The target was a bacterial YokE-like PH domain-containing protein.

Target sequence: MGNEVLEFAAAIGARDLKSCLEGTRLEGLFKGRNYFLLDKSTYLIVKTSPGAGEARWGLGKDFVGVFDLLTQKAGTYFFVALASKHSGWVLSRRELADMIADGSLSFSEDHLEYRLTRHDLDDSSRFESIAEFLQKITPALETAPAPLPPPGSA

Starting minibinder sequence: QSEEEMLKEFLKILKEVKEEIKERKAKGDKKVDPEVADAVIIILKIMIEMTKARIAAVKARRARKKKKQ

Co-folded model of the target and the binder:
């Protein structure tokens, strides 16, 4: 069940942000293993759909805000709606922002989250393999602002 | 009030996360990935700033309403 996200992340070399808190009372800061660092300044939000019923992927409003600010001046992030451990849809930071501004995404007031369904996911975002996923994110990575140097790197 | 309680909790969590990461680094804990740890600390700081901004916005609205009375 939850292994699909971790298997996907492992296949692309993404690192689980929750991992640095593993074995502490602070593990609950991240509810689940859905947030990853792909490289120095590129992040992923990776979600699966529930096993029963129509496919849908939840995206918390607060976390959209966090990742927007985190990548405001350097880097970027992607939202990944998994269909399986090696397939799904990927949306860039820009695509997600446009969908939110357009008002096209359902919003759950009870859970404070956007809810994407299959209708929201365009075939141009579809990937059927890890190689295809990596190809689809390359243009946004090439246009993302370069990471700032760490403090004290002089 | 609820936002101020949340802010206090986030500041406490940030302090605790920094201390935990520092202690694990001192012990040579290989599970501490420095790039992941740095990202988590920045995420916490962002959560704190977002909460401060919400508190300030509420206070500013109340101040404008009081001044117009």

All structures and binding outcomes below came from computational prediction rather than measurement.

The first variant changed the binder from E to R at position 16, A to I at position 37 and V to T at position 40. In the starting design, the initial reference, E16 formed a salt bridge with target R25, A37 grazed target C20, and V40 lay against target L17, C20 and F30. The combination was predicted to impair binding. R16 lost the bridge, I37 met target C20, and T40 hydrogen-bonded to the target's L17 backbone while contacting its C20 and L21. A hydroxyl may have been costly in this nonpolar patch, although no replacement was isolated.

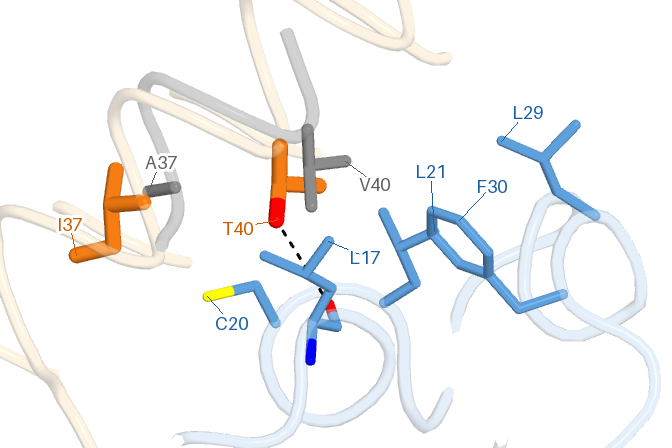
V to T at position 40 and A to I at position 37 near target L17, C20, L21 and F30, with old side chains gray, new ones orange and target residues blue. Throughout, dashed lines are the polar contacts of just the one model drawn; a bond that most other predictions lack is treated as absent in the text.

Binder R24, which hydrogen-bonded to the target backbone at C20 and E22, was next replaced with Y. This was predicted to be neutral. Y24 made no lasting contact and the bridge from binder E16 to target R25 disappeared, suggesting that these polar interactions were dispensable.

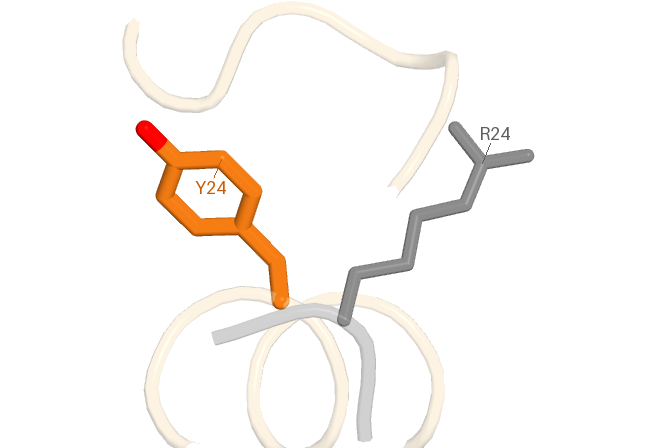
R to Y at position 24, with the old binder laid onto the new pose.

Replacing E with Y at position 20 altered a binder residue that rested on target T24. The modelled interface neither improved nor deteriorated. Y20 reached target L21 as well as T24, but binder V17 lost target L26 as E16 gained it, so contacts were perhaps merely redistributed.

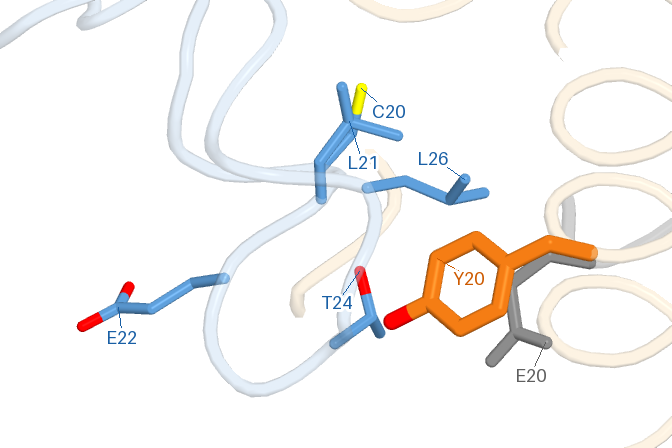
E to Y at position 20 near target L21, T24 and L26.

The next variant combined E to N at position 35 with A to Y at position 37. Binder E35 had formed a salt bridge with target R15, while A37 lay at the edge of target C20. It greatly underperformed in silico. N35 only brushed the target, Y37 pressed against target C20, and binder E16, V17 and V40 lost contacts. The bulky ring may have shifted the binder, though its effect could not be separated from the loss of charge.

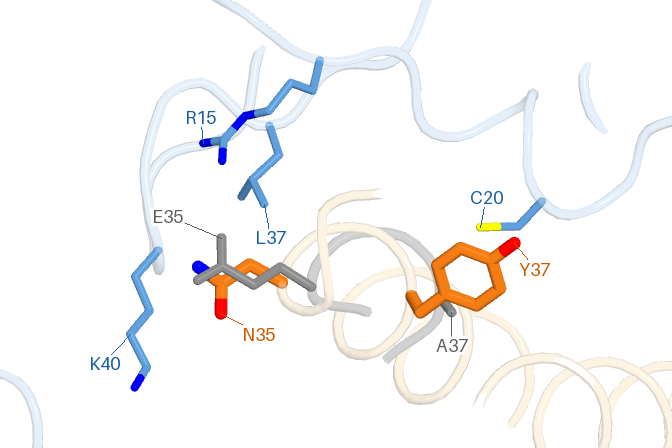
E to N at position 35 and A to Y at position 37 near target R15 and C20.

E to N at position 16 removed the binder's charged partner for target R25. Predicted binding was essentially unchanged, and the starting design remained the reference. N16 settled against target L26, and binder R54 formed a salt bridge with target D62. Either the original bridge contributed little or these contacts compensated.

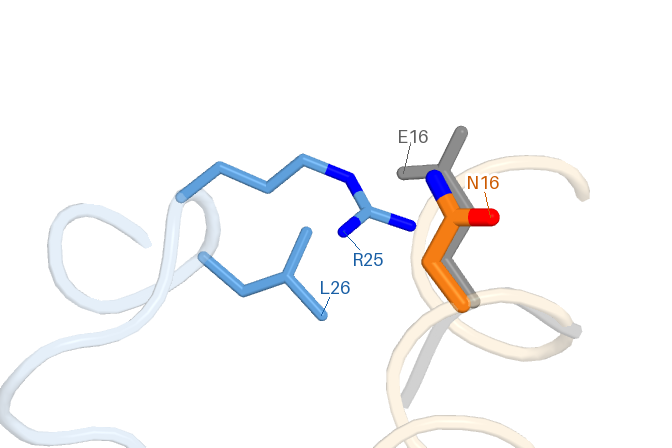
E to N at position 16 beside target R25 and L26.

Another variant carried E to S at position 16, E to R at position 35 and M to T at position 50. The glutamates had paired with target R25 and R15, respectively, and M50 had covered target G65, V66 and L69. These replacements were predicted to be strongly deleterious. The binder could not be placed reliably, leaving its contacts unknown. Repulsion between binder R35 and target R15, and loss of methionine's nonpolar reach, were plausible causes.

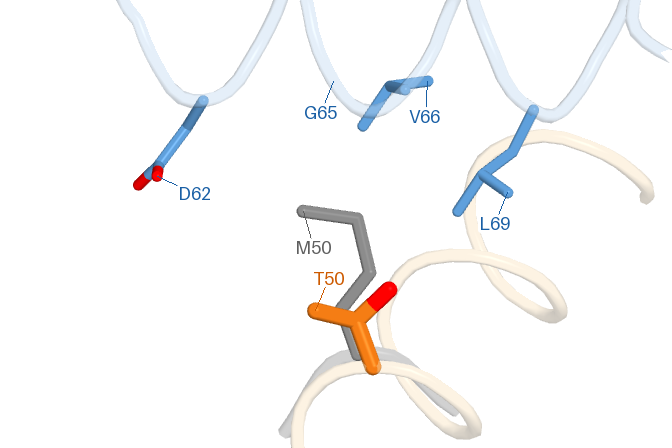
M to T at position 50 near target D62, G65, V66 and L69, with the variant laid onto the earlier design's pose.

I to N at position 42 was paired with I to V at position 46. Both sat in the binder's second helix, I42 against target L70 and I46 against target V66, L69 and L70. The pair was predicted to strengthen binding, and this variant became the reference. N42 scarcely reached L70, whereas V46 kept its predecessor's partners. Binder A39 gained target L37, and binder I43 gained target F67. Smaller side chains may have let the helix sit closer, but neither could be credited alone.

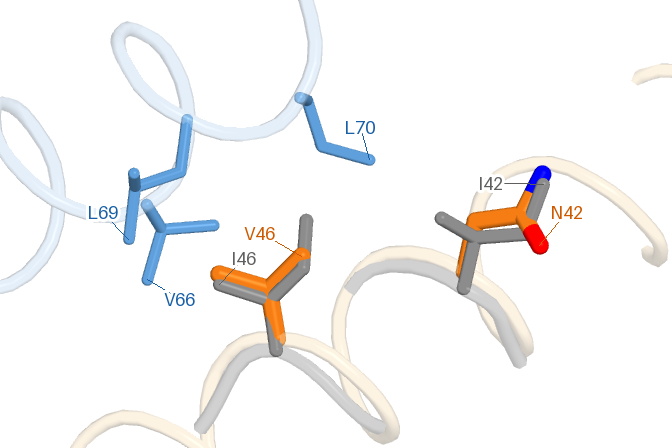
I to V at position 46 and I to N at position 42 beside target V66, L69 and L70.

R to K at position 54 changed a binder residue without stable target contact in the new reference. The variant performed comparably in silico. K54 was likewise unengaged, consistent with a charge-preserving exchange at the periphery.

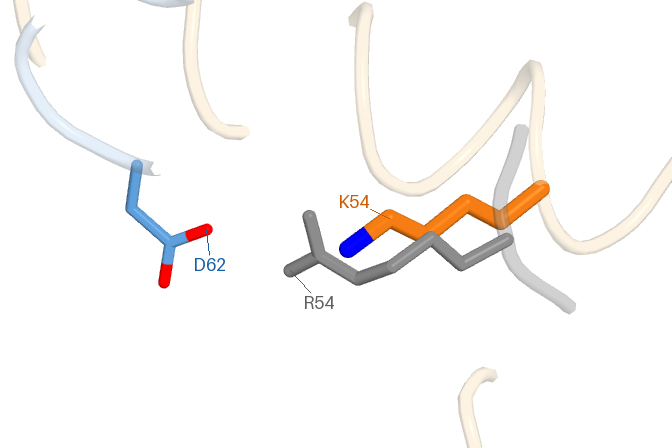
R to K at position 54 near target D62.

The following variant introduced E to Q at position 16, E to D at position 20 and V to L at position 46. On the target, these sites had engaged R25, T24 and the V66, L69 and L70 patch, respectively. The modelled interface deteriorated. Q16 lost the salt bridge, D20 and L46 retained their partners, and binder A39 lost target L37. The larger leucine might have pushed the helix outward, although the other replacements could have contributed.

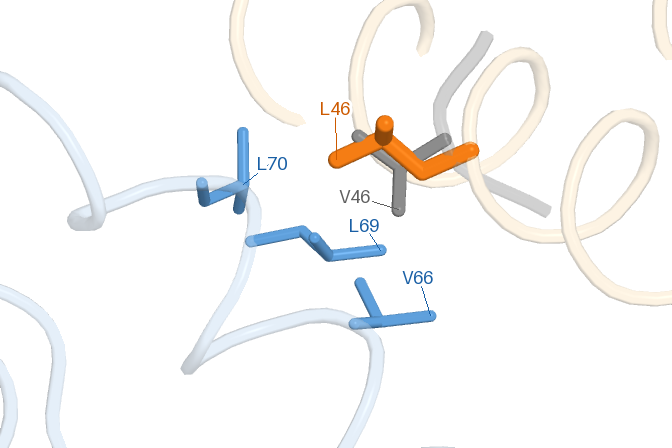
V to L at position 46 beside target V66, L69 and L70.

R to S at position 24, A to Y at position 39 and I to W at position 43 were tested together. Binder R24 had bonded to the target backbone, A39 had touched target L37 and Y43, and I43 had met target F30, V66 and F67. Binding was predicted to weaken sharply, and no dependable bound arrangement emerged. The two large rings probably overcrowded the contact face, but neither was tested alone.

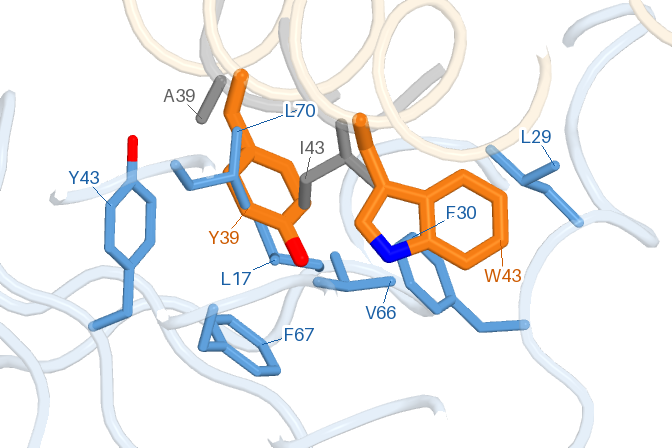
I to W at position 43 and A to Y at position 39 among target F30, Y43, V66 and F67.

Binder I43, against target F30, V66 and F67, was then replaced with F alone. The replacement was predicted to be neutral and was not retained. F43 kept those partners and added target F63 and L70, while binder M47 lost F63. The hydrophobic site apparently accepted a phenyl ring, partly at a neighbor's expense.

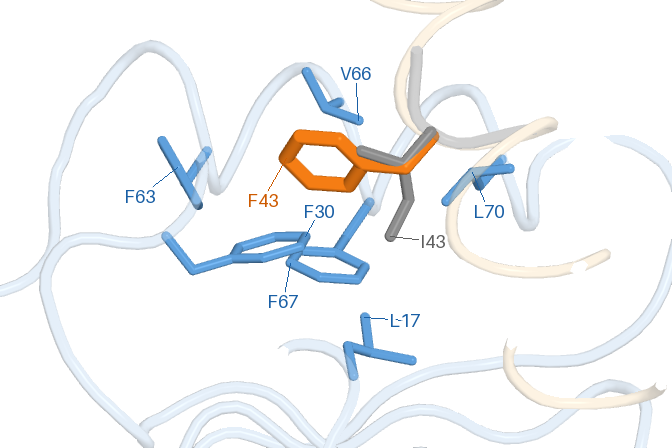
I to F at position 43 among target F30, F63, V66, F67 and L70.

E to G at position 35 removed a binder side chain that bridged to target R15 and leaned on target K40. This left predicted binding about the same. G35 only skimmed target L37, implying that the bridge was not essential.

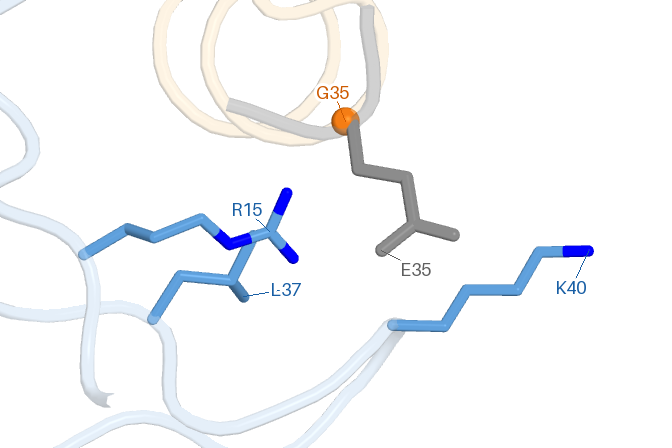
E to G at position 35 near target R15, L37 and K40.

A further variant joined Q to M at position 1, I to A at position 13 and I to L at position 21. Of these binder residues, only I13 in the first helix had steadily touched the target, at L26. The variant outperformed the reference in silico and took its place. A13 contacted target R25 and L26, binder L21 reached target C20, and M1 remained free. Binder F10, V17 and V40 gained target L29, T24 and L21, respectively, while some other contacts with target C20 and L21 lapsed. The first helix may have resettled around the smaller alanine, although individual contributions were unresolved.

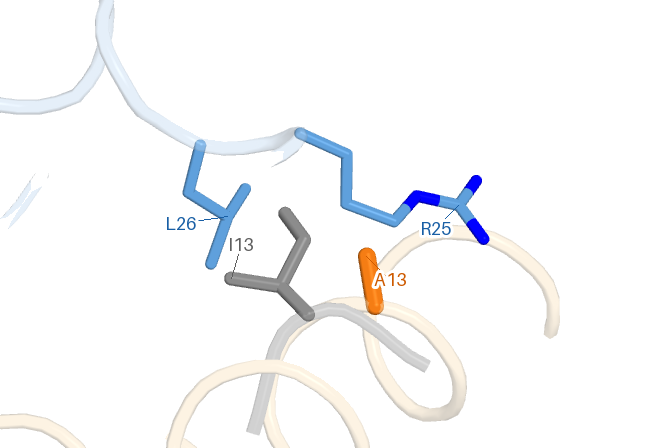
I to A at position 13 beside target R25 and L26.

A to V at position 37 enlarged a binder residue that lightly touched target C20. No appreciable change in binding was predicted. V37 remained just as marginal, suggesting that modest extra bulk was tolerated but added nothing.

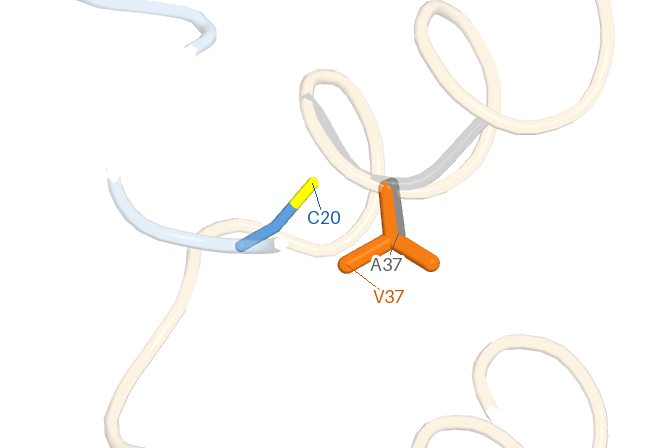
A to V at position 37 near target C20.

K to E at position 12 reversed a charge on the binder's first helix, at a site lacking persistent target contact. It was predicted to improve binding and was carried into the reference. E12 also stayed clear of the target, so contacts did not explain the gain. Longer-range electrostatics offered one possibility.

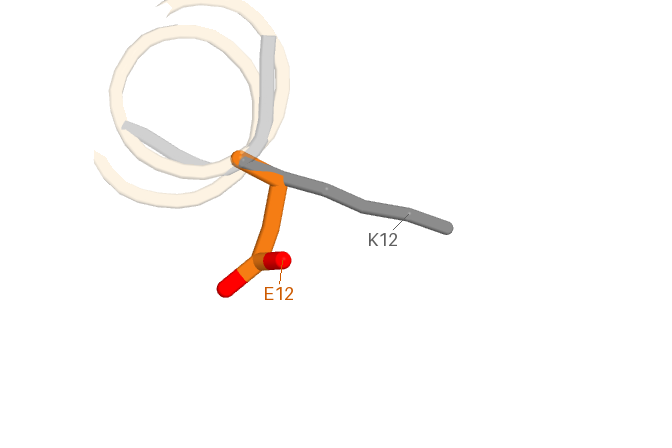
K to E at position 12 of the binder.

K to E at position 65 affected a noncontacting residue in the binder's second helix. The modelled interface held level, and the reference was kept. E65 formed no stable contact either, and probably lay too far away to matter.

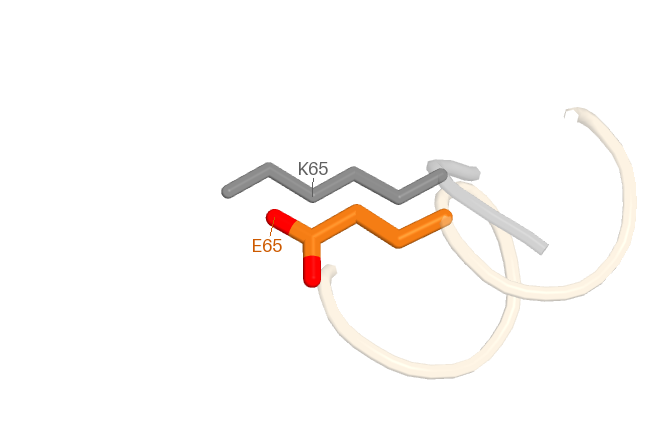
K to E at position 65 of the binder.

The best design carried M1, E12, A13, L21, N42 and V46. It far outperformed the starting design in silico, with a confidently predicted interface.

Final sequence: MSEEEMLKEFLEALKEVKEELKERKAKGDKKVDPEVADAVINILKVMIEMTKARIAAVKARRARKKKKQ

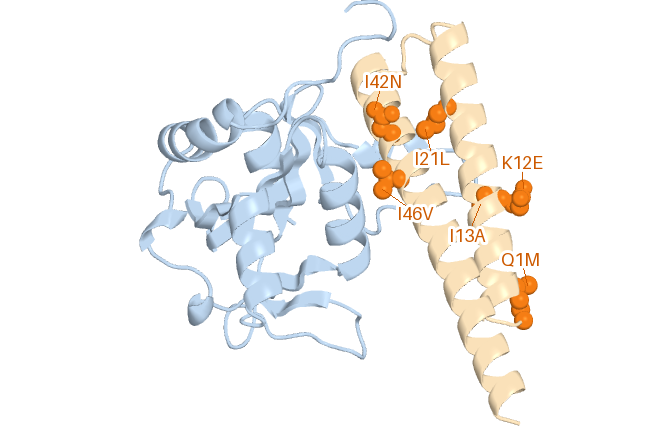
The final complex, with the target pale blue, the binder pale orange and side chains differing from the start as orange spheres.

Overall, the predictions favored a closely fitting nonpolar face on the binder's second helix. V36 and V40 covered the target region around L17, a small A39 met target L37 and Y43, and I43 (or F) occupied the site at target F30 and F67. A compact V46, introduced with polar N42, joined the longer M47 and M50 along the target helix spanning F63 to L70. On the binder's first helix, nonpolar F10, A13, L14, V17 and L21 lined the target stretch from C20 to L29, and E was preferred to K at position 12.

The polar contacts of binder E16, R24 and E35 could each be given up with little predicted cost. The predictions disfavored combinations containing Y at position 37, Y at 39 with W at 43, T at 40 or 50, L at 46, or arginines facing target R15 or R25, although none of these was assessed alone.